The binder covers a surface of the DUF7792 domain-containing protein from Pentapetalae where several helices meet a loop. This surface combines a hydrophobic patch with small polar side chains and many acidic ones. The binder is a helical miniprotein of 94 residues.

Target sequence: MTDIVKEILARPIQLADQVTKSADEAQSFKQDCLELKAKTEKLAGLLRQAARASNDLYERPTRRIIDDTEQVLDKALTLVIKCRASGIMKRMFTIIPAAAFRKISMQLENSIGDVSWLLRVSAPADDRDDEYLGLPPIAANEPILCLIWEQIAILYTGSLEDRSDAAASLVSLARDNDRYGKLIIEEGGVAPLLKLAKEGKMEGQENAARAVGLLGRDPESVEQIVNAGVCTVFAKILKEGHMKVQVVVAWAVSELAAHHPKCQDHFAQKQHNSISRQSSCV

Starting binder sequence: MTPREKLINRHKRRLANQAKGELAPNRARGSPQYFLDLIERIIEAAENPDIDYSKRKLRKYRKELDRYFKATENEFEKVSVIRLKPHIRKILRH

Structure prediction before any mutation:
């Protein structure tokens, strides 16, 4: 079995060790290099924690955050290697602006925050004292994406009440902008929404079905939604579910079927196999 | 202190801390004064010992958050509204 998360963590950890070693060999800016070393050692500790917890990490934000962290460590390494420069000629052509250390130091702090967030958001919500968890620093550039990551993580690890609230949040996003709906699908939101529709209480089932119906307005997404098992889950609700949930599911089925003739065949087959309830309705 | 009061106090602290974290000045434009005032009114309503009054005010302010969400083009403000609403909803449920 290949653990892609452990694989992508190997290089950032190696880079962090190289930064630490090169900072010890600094010939100029020694205090600045010691400060970068301290932050790099903290980051390396968090990266090793992530490697040990790799099976529990949400893959999409892990890939993005670790890629960003690797780039920061590359820049840190380049900077501290310049501080090893010796000889008159190399020092003349090795320009290190004073602002460079502040910039890399800030980027290292952001990476520490991002990896810390990743570890916290992937942990079970009910046994931590992180009620004050904000979005990660990478959210400054991608606020909606990071919000979607947070909501999807809650759908996987939260209580049924929290999962219902996360589904409602995804409904609001999908209604607001079709681009956000595409992001929700790309970041893996369909599977946990369908699981909530299957396992949840009435409110969670309504919110999940509503979210899936909105996502189904994108023709390219319907096949992914069908492959995730929407037909089986929704057919069972239409047969045995609470009437309030059935209304929302019927609407969601109409959205999926209206834009996708292949999908119409799937739901018509499922409806045929169920006892019809709409002999007098249109 | 009653179990309900403990729940309210917990979610009040979450509302205040989340609003601070989501409106950090380095990455977001400074919050419109209206949005900050709305957050403050939400906290004050959550603190009110009259549960019926508190819930009526929180329902009103939730509607104001929904209108703000639809009107704003600022993605950081959209994030803030989406993350605040579950906490209001939890207070209203208990």
């Amino acid at each position: 079995m290949t653990d892609i998360v452990k694989e992508i963590l190997a290089r950032p950890i190696q880079l962090a060790d190289q930064v630490t070693k090169s900072a010890d060999e600094a010939q100029s800016f020694k205090q600045d290099c010691l400060e970068l070393k301290a932050k790099t050692e903290k980051l390396a500790g968090l990266l090793r924690q992530a490697a040990r917890a790799s099976n529990d990490l949400y893959e999409r934000p892990t890939r993005r955050i670790i890629d960003d962290t690797e780039q920061v460590l590359d820049k840190a390494l380049t900077l501290v290697i310049k501080c090893r420069a010796s000889g008159i000629m190399k020092r003349m052509f090795t320009i290190i602006p004073a602002a460079a250390f502040r910039k890399i130091s800030m980027q290292l702090e952001n990476s520490i925050g991002d990896v810390s967030w990743l570890l916290r958001v992937s942990a079970p919500a009910d046994d931590r004292d992180d009620e004050y968890l904000g979005l990660p620093p990478i959210a400054a550039n991608e606020p909606i994406l990071c919000l979607i990551w947070e909501q999807i993580a809650i759908l996987y690890t939260g209580s049924l009440e929290d999962r219902s609230d996360a589904a409602a949040s995804l409904v609001s996003l999908a209604r607001d902008n079709d681009r956000y709906g595409k992001l929700i699908i790309e970041e893996g939101g369909v599977a946990p929404l369908l699981k909530l529709a299957k396992e949840g209480k009435m409110e969670g089932q309504e919110n999940a079905a509503r979210a899936v119906g909105l996502l189904g307005r994108d023709p390219e997404s319907v096949e992914q939604i069908v492959n995730a098992g929407v037909c089986t889950v929704f057919a069972k609700i239409l047969k045995e579910g609470h009437m309030k949930v059935q209304v929302v599911v019927a609407w969601a089925v109409s959205e999926l079927a209206a834009h996708h003739p292949k999908c119409q065949d799937h739901f018509a087959q499922k409806q045929h196999n169920s006892i019809s309830r709409q002999s007098s309705c249109v | 202190m009653t179990p309900r009061e403990k729940l309210i106090n917990r979610h009040k602290r979450r509302l205040a801390n989340q609003a601070k974290g989501e409106l950090a000045p380095n990455r977001a434009r400074g919050s419109p004064q209206y949005f900050l005032d709305l957050i403050e009114r939400i906290i004050e309503a959550a603190e009110n010992p009259d549960i019926d009054y508190s819930k009526r005010k929180l329902r009103k302010y939730r509607k104001e958050l929904d209108r703000y969400f639809k009107a704003t083009e600022n993605e950081f403000e959209k994030v803030s509204v989406i993350r605040l609403k579950p906490h209001i909803r939890k207070i209203l449920r208990h």

All structures and binding outcomes described here are computed predictions, not measurements. Replacements are always in the binder, and every residue with a three-digit number belongs to the target. Each round is compared with the baseline, the best design up to that point. At the start, binder helix 4 makes most of the contacts, with F76, V79 and I82 on the hydrophobic patch and basic side chains paired with the surrounding acids.

Round 1 replaces K with M at position 78, and the variant is predicted to behave as a binder equivalent to the baseline. K78, in helix 4, forms a salt bridge with target D176, whereas methionine rests against Y180. The new nonpolar contact may compensate for the lost charge pair. The starting design remains the baseline.

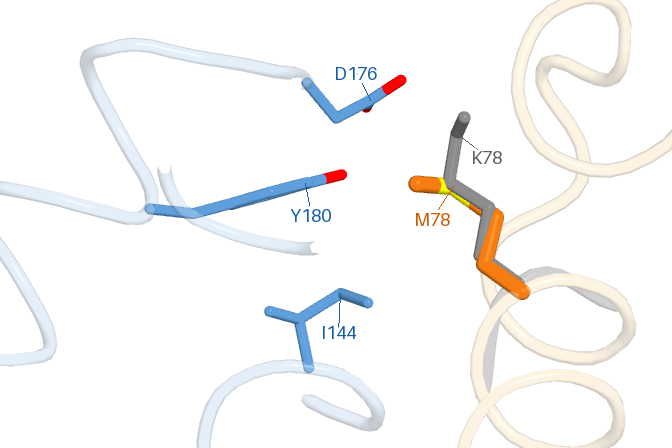
K to M at position 78 beside target I144, D176 and Y180, with the old side chain in gray, the new one in orange and target residues in blue. These views use one predicted model apiece and draw its polar contacts as dashes; a bond that most other predictions lack is treated as absent in the text.

Round 2 combines F to L at position 69 with P to A at position 86, and in this variant the modelled association is stronger than in the baseline. F69, in helix 3, lies against target S172 and D176, which the smaller leucine only grazes. P86, in helix 4, contacts D165, while alanine just reaches S169. Nearby, I82 gains contact with S172 and L173, and K78 with Y180. Removing a helical proline or trimming a bulky ring could let helix 4 seat more closely, but the effects cannot be separated. Both replacements are carried forward.

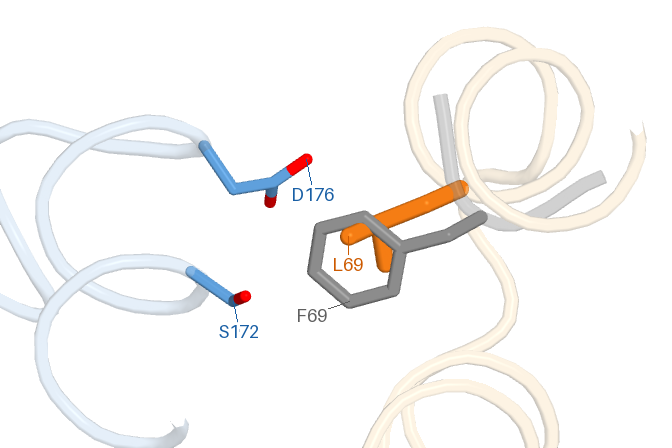
F to L at position 69, with target S172 and D176.

In round 3, a change of P to F at position 25 is expected to make the binder hold the target more strongly. The proline, in helix 1, has no persistent target contact, and phenylalanine only brushes Y132 and L135 in the target loop. Further along the helix, however, R10 gains a salt bridge with D130, and R14 and Q18 form hydrogen bonds to the backbone of R128 and L133, respectively. The benefit may therefore come from a more regular, better placed helix 1 as much as from the ring itself. This variant becomes the baseline.

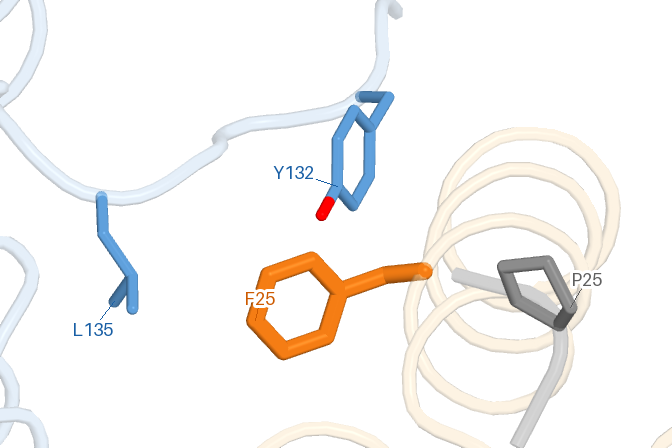
P to F at position 25, with the earlier binder superimposed on the new pose beside target Y132 and L135.

In round 4, I to V at position 82 keeps predicted binding steady. Isoleucine reaches from helix 4 to target L147, S169, S172 and L173, while the shorter valine retains L147 and S169. A smaller branched hydrophobic side chain apparently suffices, and the baseline keeps I82.

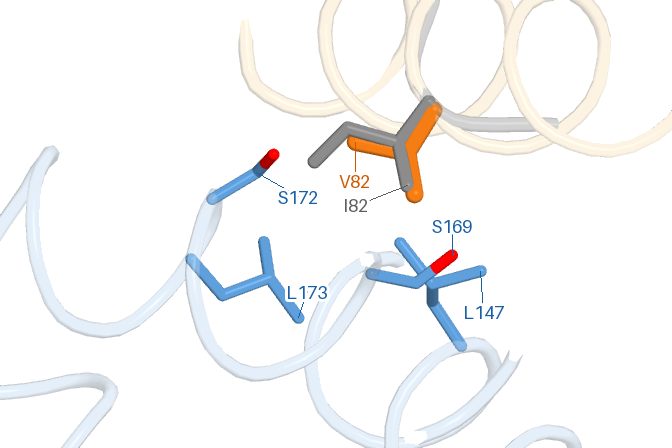
I to V at position 82, with target L147, S169, S172 and L173.

The round 5 variant, E to L at position 75 with F to Y at position 76, is modelled as a binder on a par with the baseline. Both sites are in helix 4. Leucine preserves contact with target I144 but gives up the glutamate's salt bridge to R179 and its packing and hydrogen bond with Y180. Tyrosine, like phenylalanine, lies on L135 and P143, and it exchanges N141 for A140, to whose backbone it forms a hydrogen bond. The changes may offset each other, or each may matter little. Neither is kept.

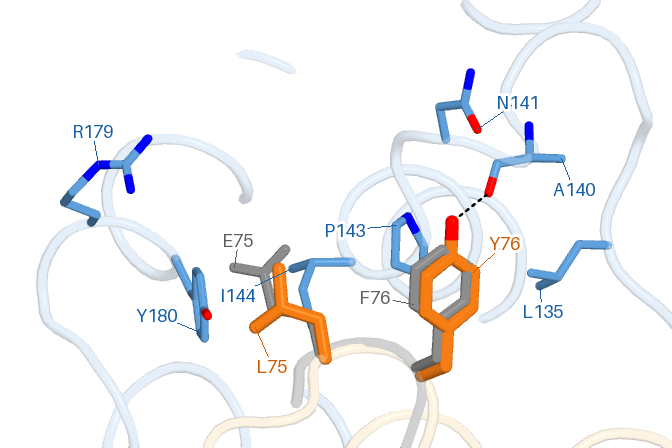
E to L at position 75 and F to Y at position 76, with target L135, A140, N141, P143, I144, R179 and Y180.

With K to M at position 90, in round 6, the computed association is about as strong as in the baseline. K90, in helix 4, pairs with target D162 and D165. Methionine instead leans on E161 and D165, and neighboring R89 gains contact with A168 and a hydrogen bond to the D165 backbone. These gains plausibly make up for the missing charge. The baseline is unchanged.

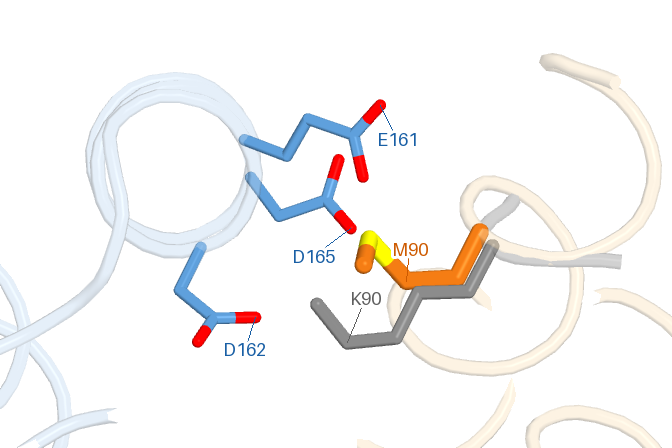
K to M at position 90, with target E161, D162 and D165.

If the binder is changed from E to K at position 22, as in round 7, it is predicted to bind less strongly. E22, in helix 1, sits against target Y132, but lysine finds no lasting partner. The salt bridges from R10 and R14 to D130 also disappear, along with the hydrogen bond from R14 to R128. Although the target loop is acidic, reversing this charge seems to unsettle helix 1. E22 is retained.

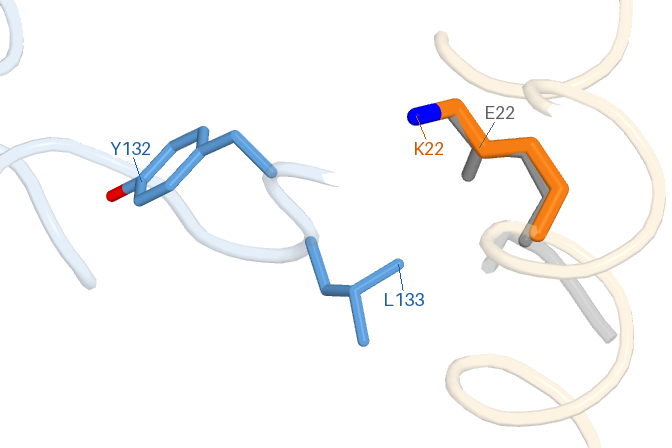
E to K at position 22, with target Y132 and L133.

In round 8, D to E at position 66 together with E to D at position 73 leaves modelled binding essentially level. Position 66 is in helix 3 and position 73 in a loop, and neither engages the target consistently before or after. This fits charge-preserving changes outside the interface. The baseline stands.

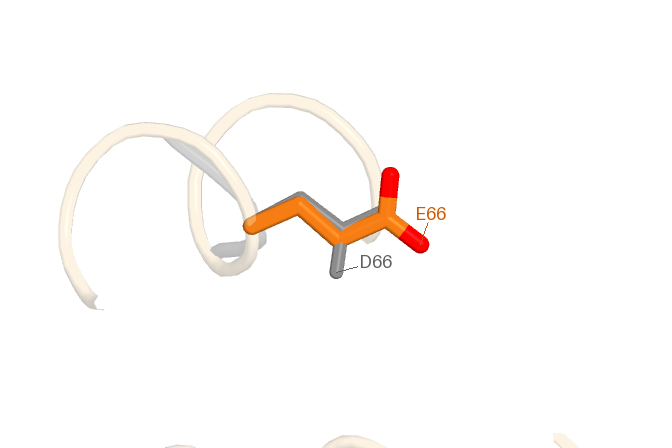
D to E at position 66, with no target residue near enough to be drawn.

The round 9 variant, N to R at position 17 with Q to F at position 18, is predicted to behave as a severely compromised binder. In helix 1, arginine keeps the asparagine's hydrogen bond to the target D130 backbone and adds contact with E131 and Y132. Phenylalanine stays on Y132 but cannot reproduce the glutamine's hydrogen bond to the L133 backbone. Despite some gains elsewhere, R14 loses its bond to R128, E22 leaves Y132 and F76 leaves L135. The bulkier pair may distort the fit to the loop, though neither replacement can be blamed alone. Both are discarded.

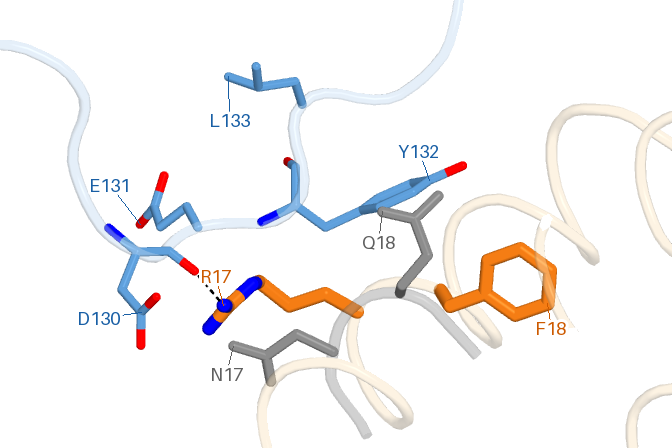
N to R at position 17 and Q to F at position 18, with target D130, E131, Y132 and L133.

Round 10 pairs E to D at position 73 with K to M at position 85, and the computed association is far weaker than in the baseline. Loop position 73 still has no regular partner. K85, in helix 4, lightly touches target S172, and methionine loses even that. In helix 1, R14 loses its bond to R128 and its packing against D130, and Q18 comes away from Y132. The tolerance of D73 in round 8 casts suspicion on M85, but the local contacts do not explain so large a drop. Neither replacement is adopted.

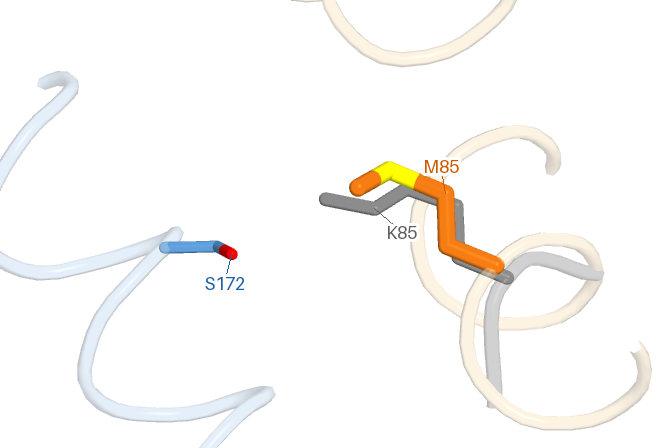
K to M at position 85, with target S172.

Changed from R to K at position 83 in round 11, the binder is expected to bind about as strongly as before. R83 links helix 4 to target E150 through a salt bridge and to the backbone of L133 and G134 through hydrogen bonds. Lysine keeps E150 and L133, loses G134 and gains contact with L147, while R10 parts from D130. Either basic side chain appears able to serve here, and R83 stays.

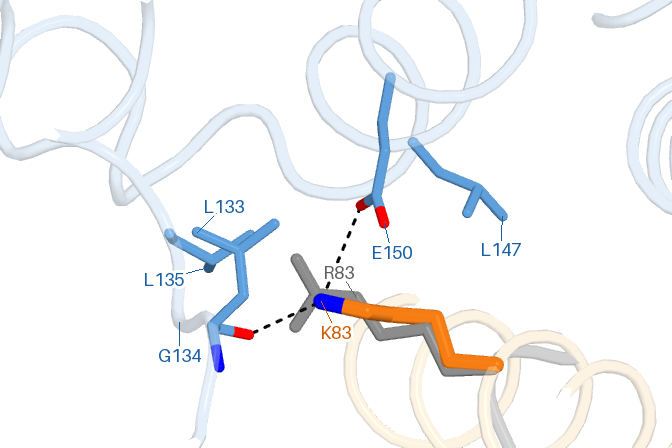
R to K at position 83, with target L133, G134, L135, L147 and E150.

In round 12, Q to F at position 18 with G to R at position 21 lowers predicted binding. Phenylalanine lacks the hydrogen bond to target L133 and only skims Y132, while arginine lies against that tyrosine where glycine scarcely reached it. Elsewhere in helix 1, R14 trades its bond to R128 for a salt bridge with D129, and R10 and R13 separate from D130. F18 is shared with round 9, which suggests that the glutamine matters, although neither round isolates it. The baseline is retained.

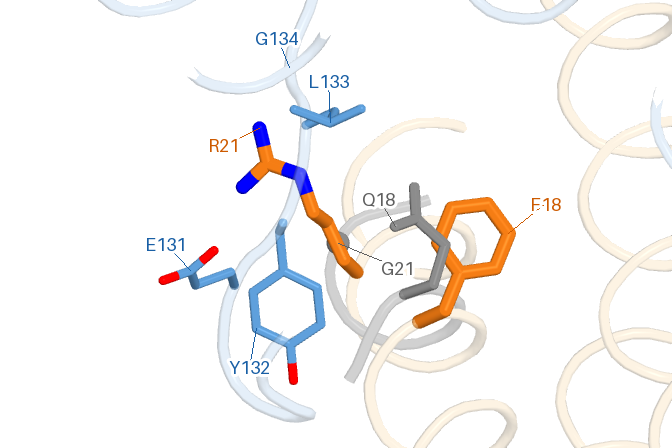
Q to F at position 18 and G to R at position 21, with target E131, Y132, L133 and G134.

The round 13 variant, K to R at position 90, is modelled as a much poorer binder. Arginine keeps the salt bridge to target D165 but not to D162. K20, F25 and K78 gain some packing, while R10 and R14 lose contacts with the target loop. Because methionine also gives up D162 without penalty, that loss alone cannot be the cause. The larger charged group may shift the whole binder, and K90 is kept.

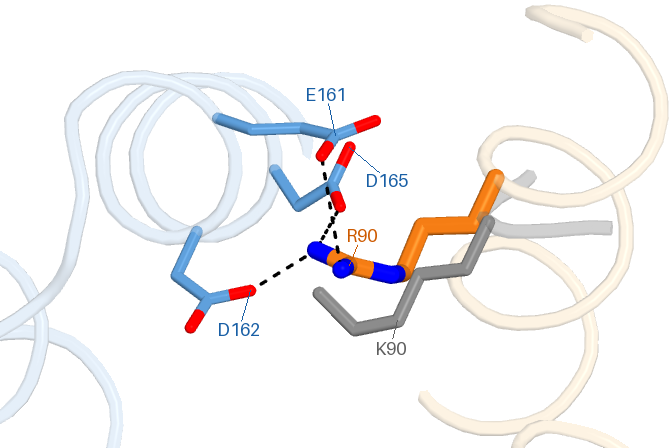
K to R at position 90, with target E161, D162 and D165.

With I to N at position 82, in round 14, the predicted association is far weaker than in the baseline. The variant cannot be placed reliably on the target, so its contacts are unknown. Isoleucine sits among L147, S169, S172 and L173, where a polar amide would probably be costly to bury. Since valine is tolerated, polarity is a likelier cause than size. The replacement is dropped.

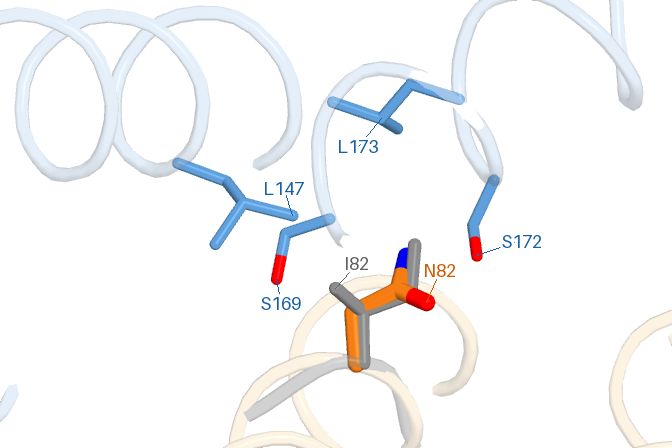
I to N at position 82, with the variant superimposed on the earlier pose beside target L147, S169, S172 and L173.

Changed from K to V at position 78 in round 15, the binder is expected to bind less strongly. Valine touches target I144 but forfeits the lysine's packing and salt bridge with D176, and the links from R10 to D130 and from R14 to R128 are also lost. Methionine is tolerated here in the starting design, so valine's short reach or lower helix propensity may matter more than its lack of charge. K78 remains.

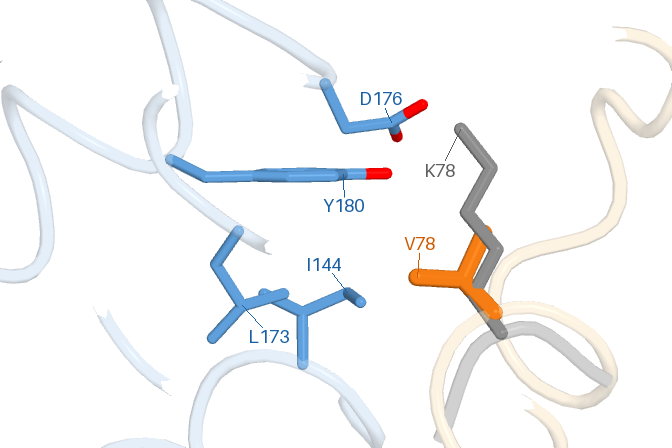
K to V at position 78, with target I144, L173, D176 and Y180.

The best design overall is that of round 3, carrying P to F at position 25, F to L at position 69 and P to A at position 86. It is predicted to bind far better than the start, with a confidently modelled interface.

Final binder sequence: MTPREKLINRHKRRLANQAKGELAFNRARGSPQYFLDLIERIIEAAENPDIDYSKRKLRKYRKELDRYLKATENEFEKVSVIRLKAHIRKILRH

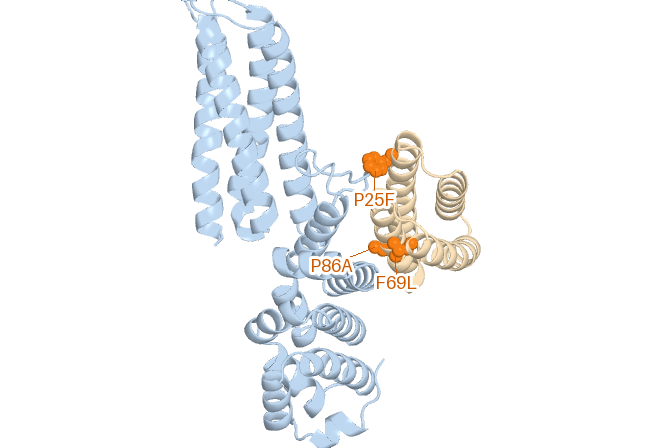
The final complex, with the target in pale blue, the binder in pale orange and the side chains that differ from the start as orange spheres.

For this target, the predictions favor a binder whose helix 4 lays F76, V79 and I82 across the hydrophobic surface around P143, I144, L147 and L173. Position 82 appears to need a nonpolar side chain, either isoleucine or valine. Complementary charges surround this core: E75 meets R179, K78 meets D176, arginine or lysine at position 83 meets E150, and R89, K90 and R93 face the acidic cluster of E161, D162, D165 and E203. Some of these pairs are dispensable, since the long, flexible methionine can stand in at position 78 or 90.

The predictions also favor helix 1 lying along the target loop, with R10, R13 and R14 at D130, N17 and Q18 hydrogen bonding to the backbone, and E22 against Y132. Both improvements include the removal of a helical proline. Changes to avoid are asparagine at 82, valine at 78, arginine at 90 and lysine at 22, and, on the less certain evidence of paired replacements, phenylalanine at 18 and methionine at 85. Every weakened variant with a reliable pose loses some helix 1 contacts, so even a distant replacement is best judged by its modelled effect on the whole interface.